# An antibody Fv against a MerR-family regulator

The target was a MerR-family DNA-binding transcriptional regulator from Desulfovibrionaceae.

Target sequence: MSRTYRIGQVARKLDVNTSVLRYWETEFPQIHPIRTRSGQRLYTEEHIKTLRMIQYLVYDEGLTIEGARKRLRERSQLQPIKEKIDAEQSAHVQTRALKLQIIDELLDMKRILEGKK

Starting Fv, numbered sequentially along each chain: VH: EVQLVESGGGLVQPGGSLRLSCAASGFTLSNHWVHWVRQAPGKGLEWVASINTRYGNTYYADSVKGRFTISADTSKNTAYLQMNSLRAEDTAVYYCARLLPGEEPHGPNVLAYWGQGTLVTVSS VL: DIQMTQSPSSLSASVGDRVTITCRASQSIDDRLAWYQQKPGKAPKLLIYSAKYLASGVPSRFSGSRSGTDFTLTISSLQPEDFATYYCQQGVSPKTPWTFGQGTKVEIK

Computed backbone of the complex, before any changes:
């Protein structure tokens, strides 16, 4: 079983209130969280990916809920969105990797200077 | 607490330049839209520019396009408005403002938080 | 560009009066209309978003409504702190110009 998340964890990951997630569940049939025996919602990684696409369509593209629903049904239109989201994630990872490389180079220079002592 | 603080306003001659800053505290600028809205003395509100800090897209009013540049430095949690080739009609109080997308399920086009504003006067 | 025609430009009213301010959009903006209050020397304050929803901390005497491209802000019983200038704003897309109405100044009678 893939890792699952409770609604509070998902809300924190997406920086939205839980009420927004509950509303999107009512408006987007692709979001169908697993329910525990106590009735609590469990979200999979696939649900979170879909929620990030909804977030992109509604907040970054500025589409209405109806427009976002239509876009999600039309699979040919999802690839540019996935590419844009993936590009953001890749750029963040690359930036961090570059920062770590620069730190390593500065530490190497420090060792050289201290060794000349 | 969520705060936006503008700075960098002042008196400048026509054709001059200024850079406005909008320092954010109580939240990170990453994954947020930031907007500049101005108000000429005794006049109404005019949208100037927007940036999506998540993806870097920028948008400008026709009246400032080509002369103003909006940017953000997320490491400093600060947005900027670089204003070049200033004209008398650019004289205004400049506000930075943002939306709270986490509270509105229908879309992003609401300015829930505003700074106090900074005055730009373009005069000979 | 989408033009917002706000009326009246000013009005005088007494404490306790019912006040109605209207905005008309030059084309459909769905319900992407916000209302702001501004007092002299202060930044605007959000009152209503998505045509009808009250922003956090805004008194229930404020309400918003929509009929097609016509939008209304109502103050059911005007209070002393409500004397201010009010602006509507369309934000149909973050990728196109946002526009404000010219404002309505509400003054003490």
């Amino acid at each position: 079983m893939s890792r699952t998340y409770r609604i509070g964890q998902v809300a924190r990951k997406l920086d939205v209130n839980t009420s927004v997630l509950r509303y999107w569940e009512t408006e987007f049939p692709q979001i169908h969280p697993i329910r525990t025996r106590s009735g609590q919602r469990l979200y999979t990684e696939e649900h979170i990916k879909t929620l990030r696409m909804i977030q992109y369509l509604v907040y970054d593209e500025g589409l209405t809920i109806e427009g976002a629903r239509k876009r999600l049904r039309e699979r040919s239109q999802l690839q540019p969105i996935k590419e844009k989201i993936d590009a953001e994630q890749s750029a963040h990872v690359q930036t961090r990797a570059l920062k770590l490389q620069i730190i390593d180079e500065l530490l190497d220079m420090k060792r050289i200077l201290e060794g000349k002592k | 607490e969520v705060q936006l603080v503008e700075s960098g306003g002042g008196l400048v001659q026509p054709g001059g330049s200024l850079r406005l800053s909008c320092a954010a505290s109580g939240f990170t600028l990453s994954n947020h839209w930031v907007h500049w809205v101005r108000q000429a003395p005794g006049k109404g509100l005019e949208w100037v520019a927007s940036i999506n800090t998540r993806y870097g897209n920028t948008y400008y009013a026709d009246s400032v396009k080509g002369r103003f540049t909006i940017s953000a430095d997320t490491s400093k949690n600060t947005a900027y408005l670089q204003m070049n080739s200033l004209r008398a009609e650019d004289t205004a109080v400049y506000y930075c403002a943002r939306l709270l997308p986490g509270e509105e399920p229908h879309g992003p086009n609401v300015l829930a938080y505003w700074g106090q504003g900074t005055l730009v006067t373009v005069s000979s | 560009d989408i033009q917002m025609t706000q009326s009246p430009s000013s009005l005088s009213a007494s404490v306790g009066d019912r006040v109605t301010i209207t905005c008309r959009a030059s084309q459909s903006i769905d319900d992407r209309l916000a209302w702001y209050q501004q007092k002299p020397g202060k930044a605007p304050k959000l009152l209503i978003y998505s045509a009808k929803y009250l922003a956090s901390g805004v008194p229930s005497r404020f309400s918003g409504s929509r009929s097609g491209t016509d939008f209304t802000l109502t103050i059911s019983s005007l209070q002393p702190e409500d004397f201010a200038t009010y602006y509507c704003q369309q934000g149909v897309s973050p990728k196109t110009p946002w526009t404000f109405g010219q404002g309505t100044k509400v003054e003490i009678k």

Nothing was measured in a lab: all structures and effects came from computational prediction.

## The CDR3 loops at target Y23 and E61

The first variant, heavy-chain H106M with light-chain P94I, was predicted to be harmful. Heavy-chain H106 had packed against target Y23 and hydrogen-bonded to it, while light-chain P94 lay against target E61 and G62. Methionine cannot readily replace that hydrogen bond, and isoleucine lacks proline's backbone constraint. Either could have mattered, but the variant could not be placed reliably, and the starting design remained the reference.

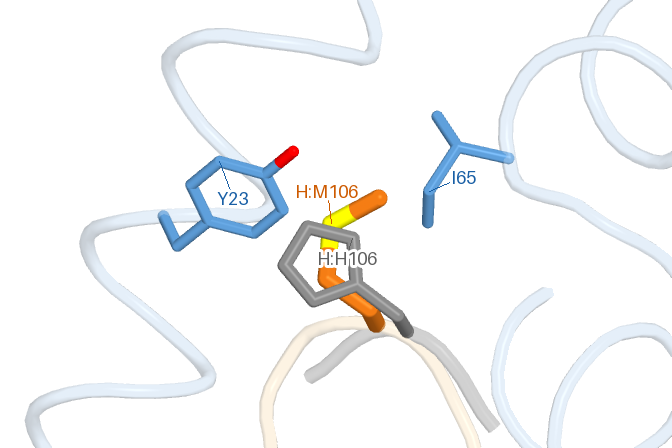
Heavy-chain H106M near target Y23 and I65, with the old side chain gray, the new one orange and target residues blue. Dashes in these pictures mark polar contacts in a single prediction; the description keeps to bonds found in a majority of the models.

With light-chain S93T/P94M, the modelled interface also deteriorated. In CDR-L3, S93 had only grazed target E61, so losing the neighboring proline's packing seemed the likelier cause. The binding mode was too uncertain to check this, and the pair was dropped.

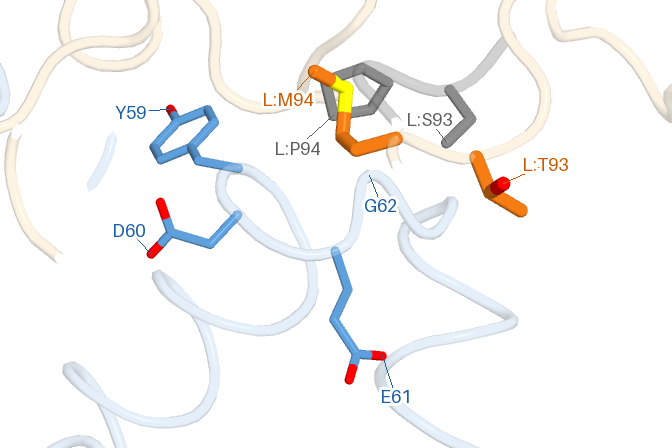
Light-chain S93T/P94M beside target Y59, D60, E61 and G62.

## CDR-H1 and CDR-H3 against the target helices

Heavy-chain S30R/P108Y was predicted to be helpful and became the reference. In CDR-H1, S30 had made no consistent contact, whereas the longer, positively charged arginine formed a salt bridge with target E88 and both hydrogen-bonded to and packed against target H92. In CDR-H3, tyrosine kept the proline's contact with target Y59 and extended it to V58.

Other contacts shifted too. Heavy-chain N31 gained a hydrogen bond to target D15, and heavy-chain P105 settled against target S19. Heavy-chain R54 lost its salt bridge to target D60, and the backbones of heavy-chain E104 and P105 lost hydrogen bonds to target Y59 and W24, respectively. Both mutations plausibly contributed, but their shares could not be separated.

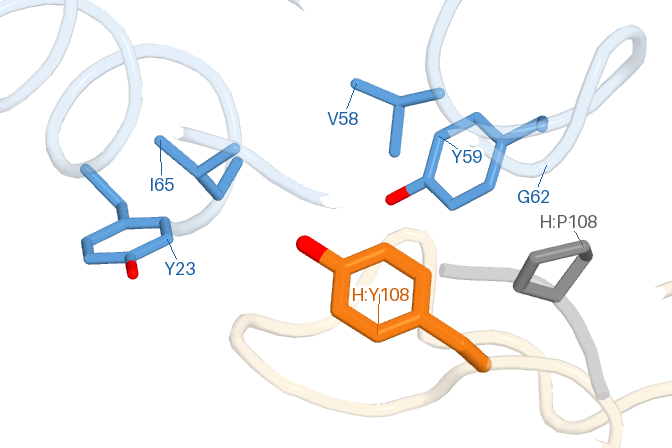
Heavy-chain P108Y among target Y23, V58, Y59, G62 and I65.

The predicted effect of heavy-chain R30H/P105M was strongly negative. Histidine is shorter than arginine and mostly neutral, a poor substitute in the salt bridge to target E88. Methionine, meanwhile, replaced a rigid CDR-H3 ring that had rested on target S19 and Y23. No dependable arrangement of the complex emerged, and neither mutation was kept.

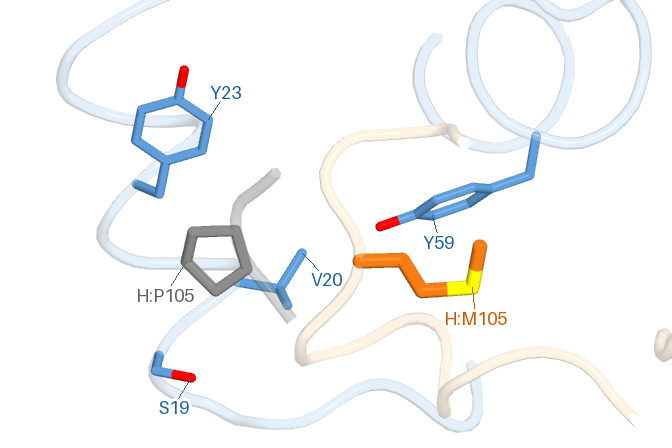
Heavy-chain P105M near target S19, V20, Y23 and Y59, with the variant overlaid on the earlier design's pose.

Combining heavy-chain R30V with light-chain R32V was predicted to be very harmful. The heavy-chain arginine had engaged target E88 and H92, and the light-chain one, in CDR-L1, had hydrogen-bonded to the backbone of target G62 and L63. Valine's short hydrocarbon side chain can do neither job, which may explain why the docking became uncertain. The reference kept both arginines.

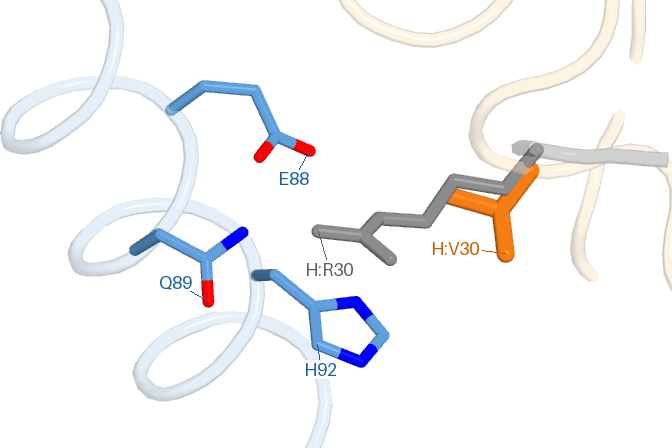
Heavy-chain R30V near target E88, Q89 and H92, superposed on the earlier design's pose.

## CDR-H2 and the loops near target D15

The modelled interface improved with heavy-chain T53S, which was carried forward. Neither threonine nor serine made a steady contact with the target, so the contacts did not explain the gain. Removing a methyl group may have let CDR-H2 settle differently between its contacting residues, heavy-chain N52 and R54, but that was conjecture.

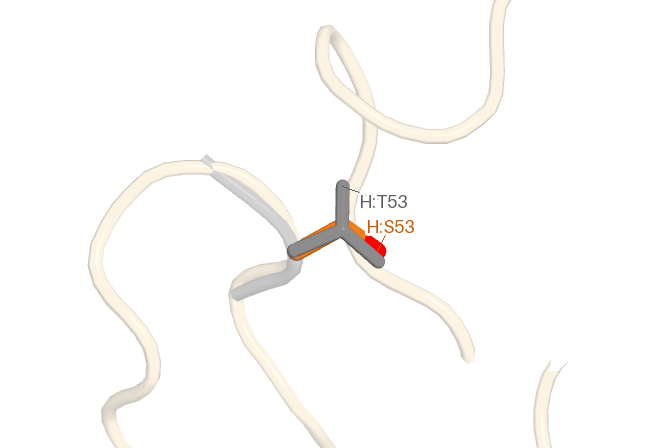
Heavy-chain T53S, with no target residue near enough to be drawn.

Heavy-chain G102S together with light-chain R32Y had a strongly negative predicted effect and was discarded. The glycine's backbone had hydrogen-bonded to the backbone of target N17 and to target Y59, a close approach that may leave little room for a side chain. Tyrosine was also unlikely to reproduce the arginine's bonds to the backbone of target G62 and L63. With no trustworthy model of the complex, the cause stayed open.

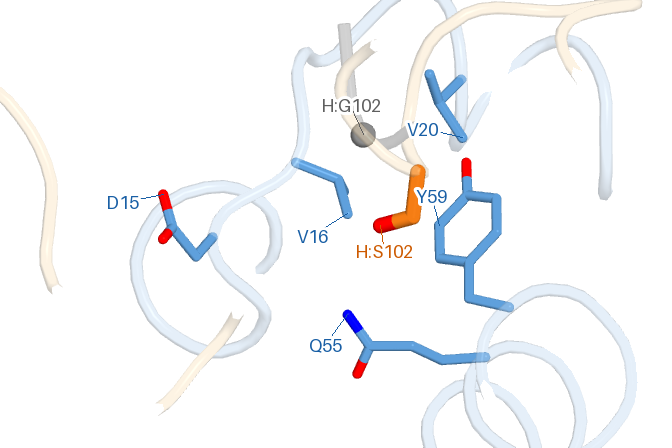
Heavy-chain G102S near target D15, V16, V20, Q55 and Y59, shown on the earlier design's pose.

Under heavy-chain R30S/N31R, the modelled interface deteriorated sharply. Serine at position 30 gave up the contacts with target E88 and H92. The arginine at 31 still packed against target D15, but traded the asparagine's hydrogen bond to that residue for one to the backbone of target K13. The salt bridge from heavy-chain R54 to target E88 also went, as did the bond from heavy-chain G102 to target Y59. Moving the charge along by one residue apparently could not replace its original contacts, and the reference stood.

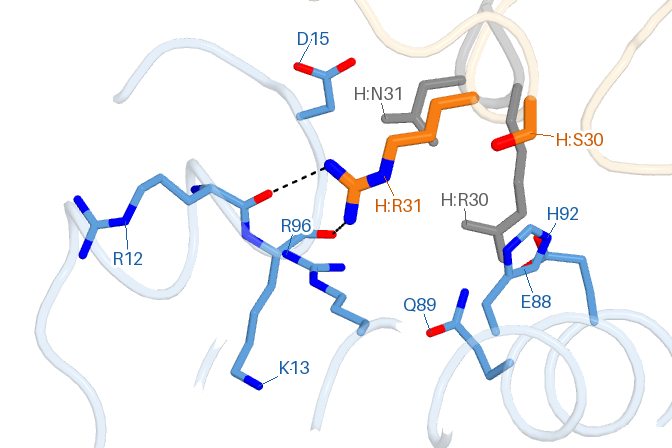
Heavy-chain R30S/N31R with target R12, K13, D15, E88, Q89, H92 and R96.

## Around target Y59 and the adjoining loop

For heavy-chain P101M with light-chain P94H, the predicted effect was positive, and this variant became the reference. Methionine packed against target Y59, as the CDR-H3 proline had. Histidine exchanged the light-chain proline's packing on target G62 for a hydrogen bond to the backbone of target Y59, while light-chain K95 lost its salt bridge to target E61. Proline was thus dispensable at light-chain 94. Histidine may have offered a polar contact that the earlier isoleucine and methionine could not, although each was tested alongside another mutation.

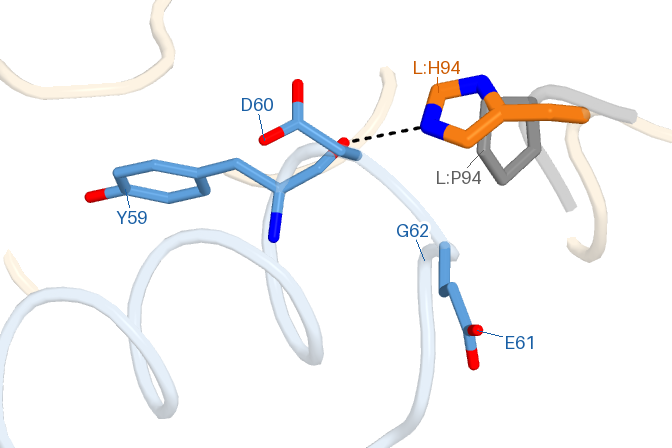
Light-chain P94H beside target Y59, D60, E61 and G62.

Heavy-chain N52T paired with light-chain R32D was predicted to be severely harmful and was not retained. The asparagine had hydrogen-bonded to target D60, which the shorter threonine scarcely reached. Aspartate lost the arginine's hold on target G62 and L63 and found no lasting contact of its own. That made chemical sense, since backbone carbonyls need a hydrogen-bond donor and a carboxylate offers none.

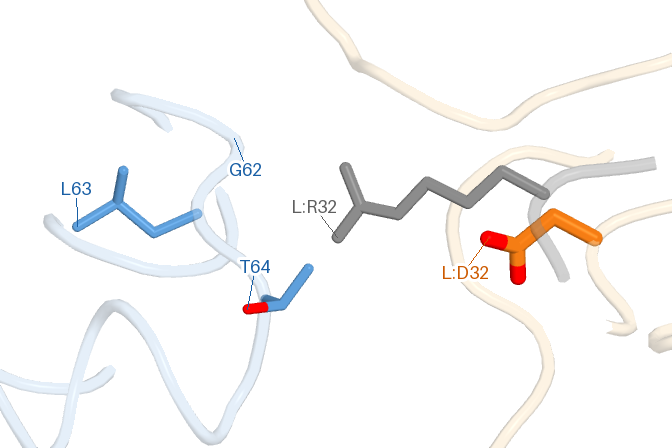
Light-chain R32D near target G62, L63 and T64.

On its own, heavy-chain Y108L was predicted to be harmless, leaving the modelled interface about the same. Leucine packed against target V58 and Y59 just as tyrosine had, suggesting that hydrophobic bulk mattered here more than the aromatic ring or hydroxyl. With nothing gained, the reference kept tyrosine.

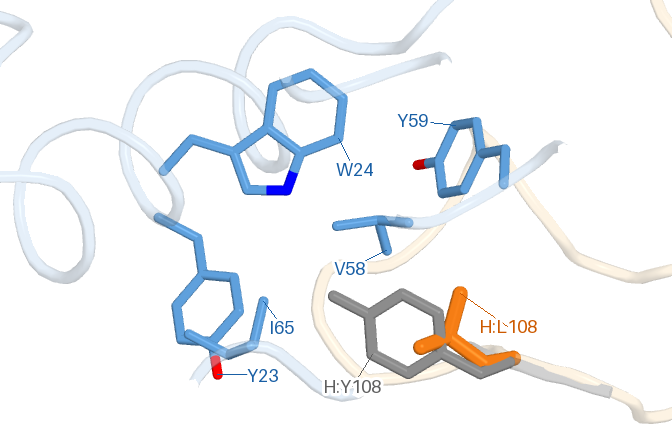
Heavy-chain Y108L among target Y23, W24, V58, Y59 and I65.

## The heavy-chain loops around target D60 and E88

Heavy-chain Y55S had a large negative predicted effect and was rejected. This CDR-H2 tyrosine had packed against target Y56, D60, K84 and E88, spanning two helical stretches, whereas serine made no stable contact. Heavy-chain R30 and R54 both lost their salt bridges to target E88, and R54 paired with target D60 instead. As a lone mutation, it was good evidence that the large side chain both filled this site and helped position the nearby arginines.

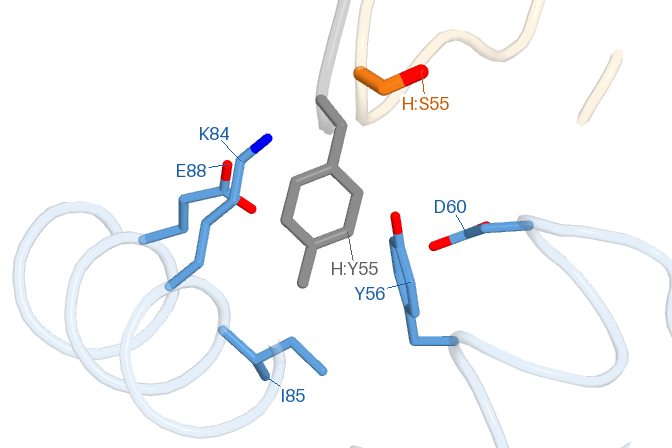
Heavy-chain Y55S with target Y56, D60, K84, I85 and E88.

The modelled interface deteriorated badly with heavy-chain R54Y/G102L, so the reference was unchanged. Tyrosine removed the charge that had paired with target E88, and leucine added bulk where the glycine backbone had met target N17 and Y59. Both were plausible liabilities, but the Fv's placement was too doubtful to tell them apart.

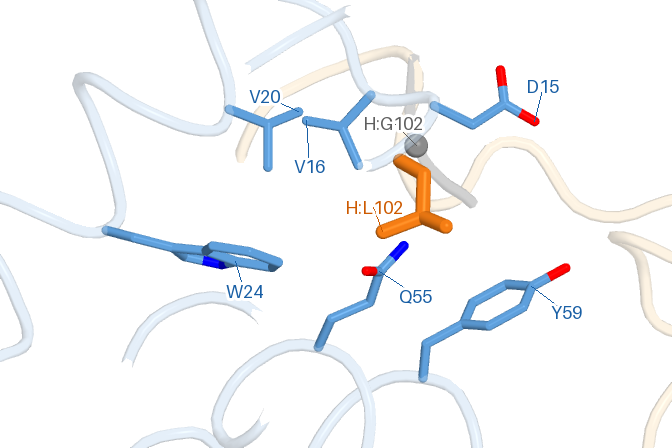
Heavy-chain G102L near target D15, V16, V20, W24, Q55 and Y59.

Heavy-chain N52Y/P105S was predicted to be highly harmful. A bulky ring replaced the small amide bonded to target D60, and serine replaced the proline lying on target S19 and Y23. Crowding in CDR-H2 or a looser CDR-H3 could have been responsible; the prediction gave no convincing complex, and the pair was set aside.

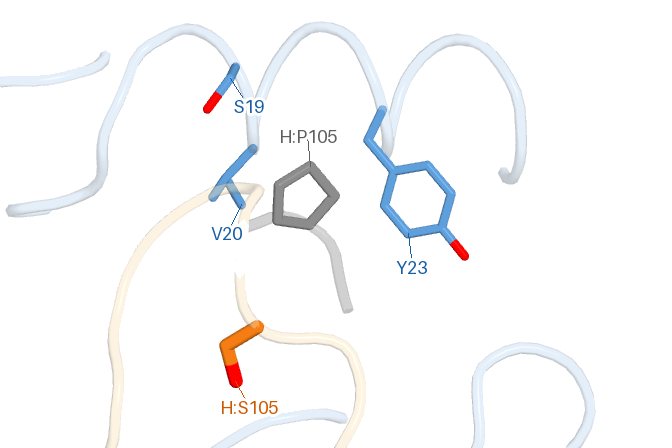
Heavy-chain P105S near target S19, V20 and Y23, overlaid on the earlier design's pose.

For heavy-chain T28I/R54Y, the predicted effect was strongly negative, and the reference held. T28, in CDR-H1, had only brushed target D15, while R54 had packed against target E88 and formed a salt bridge with it. The bound position was again unresolved. Since both variants carrying R54Y fared badly, the lost arginine was the likelier cause, though it was never tested alone.

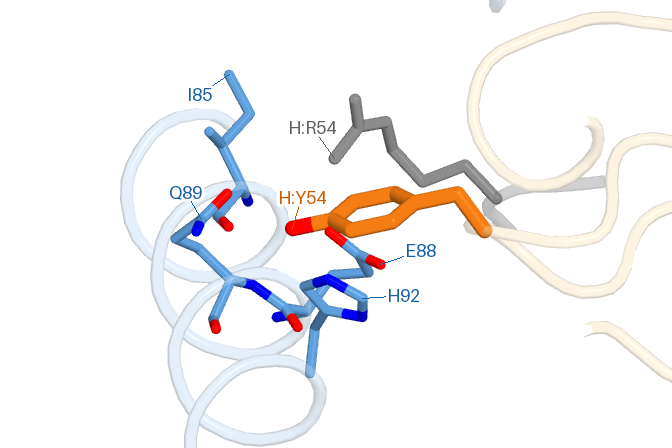
Heavy-chain R54Y near target I85, E88, Q89 and H92, superposed on the earlier design's pose.

## What the target wanted from a binder

The best design carried heavy-chain S30R/T53S/P101M/P108Y and light-chain P94H. Its interface was confidently modelled and predicted to be far better than the starting one.

Final sequence: VH: EVQLVESGGGLVQPGGSLRLSCAASGFTLRNHWVHWVRQAPGKGLEWVASINSRYGNTYYADSVKGRFTISADTSKNTAYLQMNSLRAEDTAVYYCARLLMGEEPHGYNVLAYWGQGTLVTVSS VL: DIQMTQSPSSLSASVGDRVTITCRASQSIDDRLAWYQQKPGKAPKLLIYSAKYLASGVPSRFSGSRSGTDFTLTISSLQPEDFATYYCQQGVSHKTPWTFGQGTKVEIK

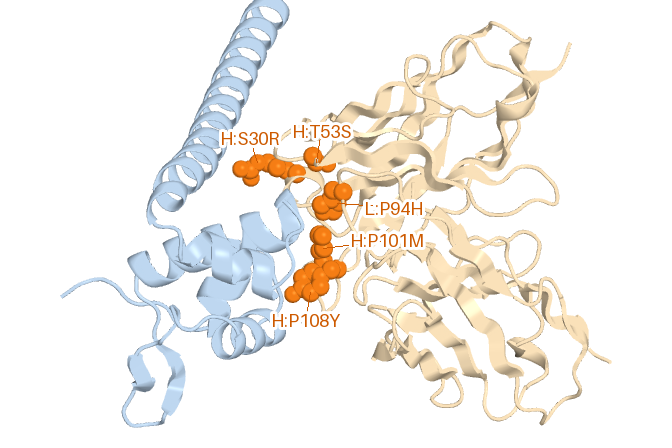
The whole final complex, with the target pale blue, the binder pale orange and side chains that differ from the start as orange spheres.

The predictions favored arginines at heavy-chain 30 and 54 facing target E88, with R30 also reaching target Q89 and H92. Beside them, they favored the large tyrosine at heavy-chain 55, the contact best supported by a single mutation. Serine was preferred to threonine at heavy-chain 53, for reasons that remained unclear.

Target V58 and Y59 suited hydrophobic packing, with tyrosine or leucine at heavy-chain 108 and methionine at 101 against Y59. The nearby exposed target backbone took hydrogen bonds from heavy-chain W33 and light-chain H94 at Y59, and from light-chain R32 at G62 and L63. Asparagines at heavy-chain 31 and 52 suited target D15 and D60, while heavy-chain G102 approached target N17, and heavy-chain P105 and H106 covered target Y23.

The predictions argued against shrinking heavy-chain Y55, removing any of those arginines, adding a side chain at heavy-chain 102, or replacing heavy-chain N52 or P105. Apart from Y55, those cautions rested on paired mutations, so the individual costs remained uncertain.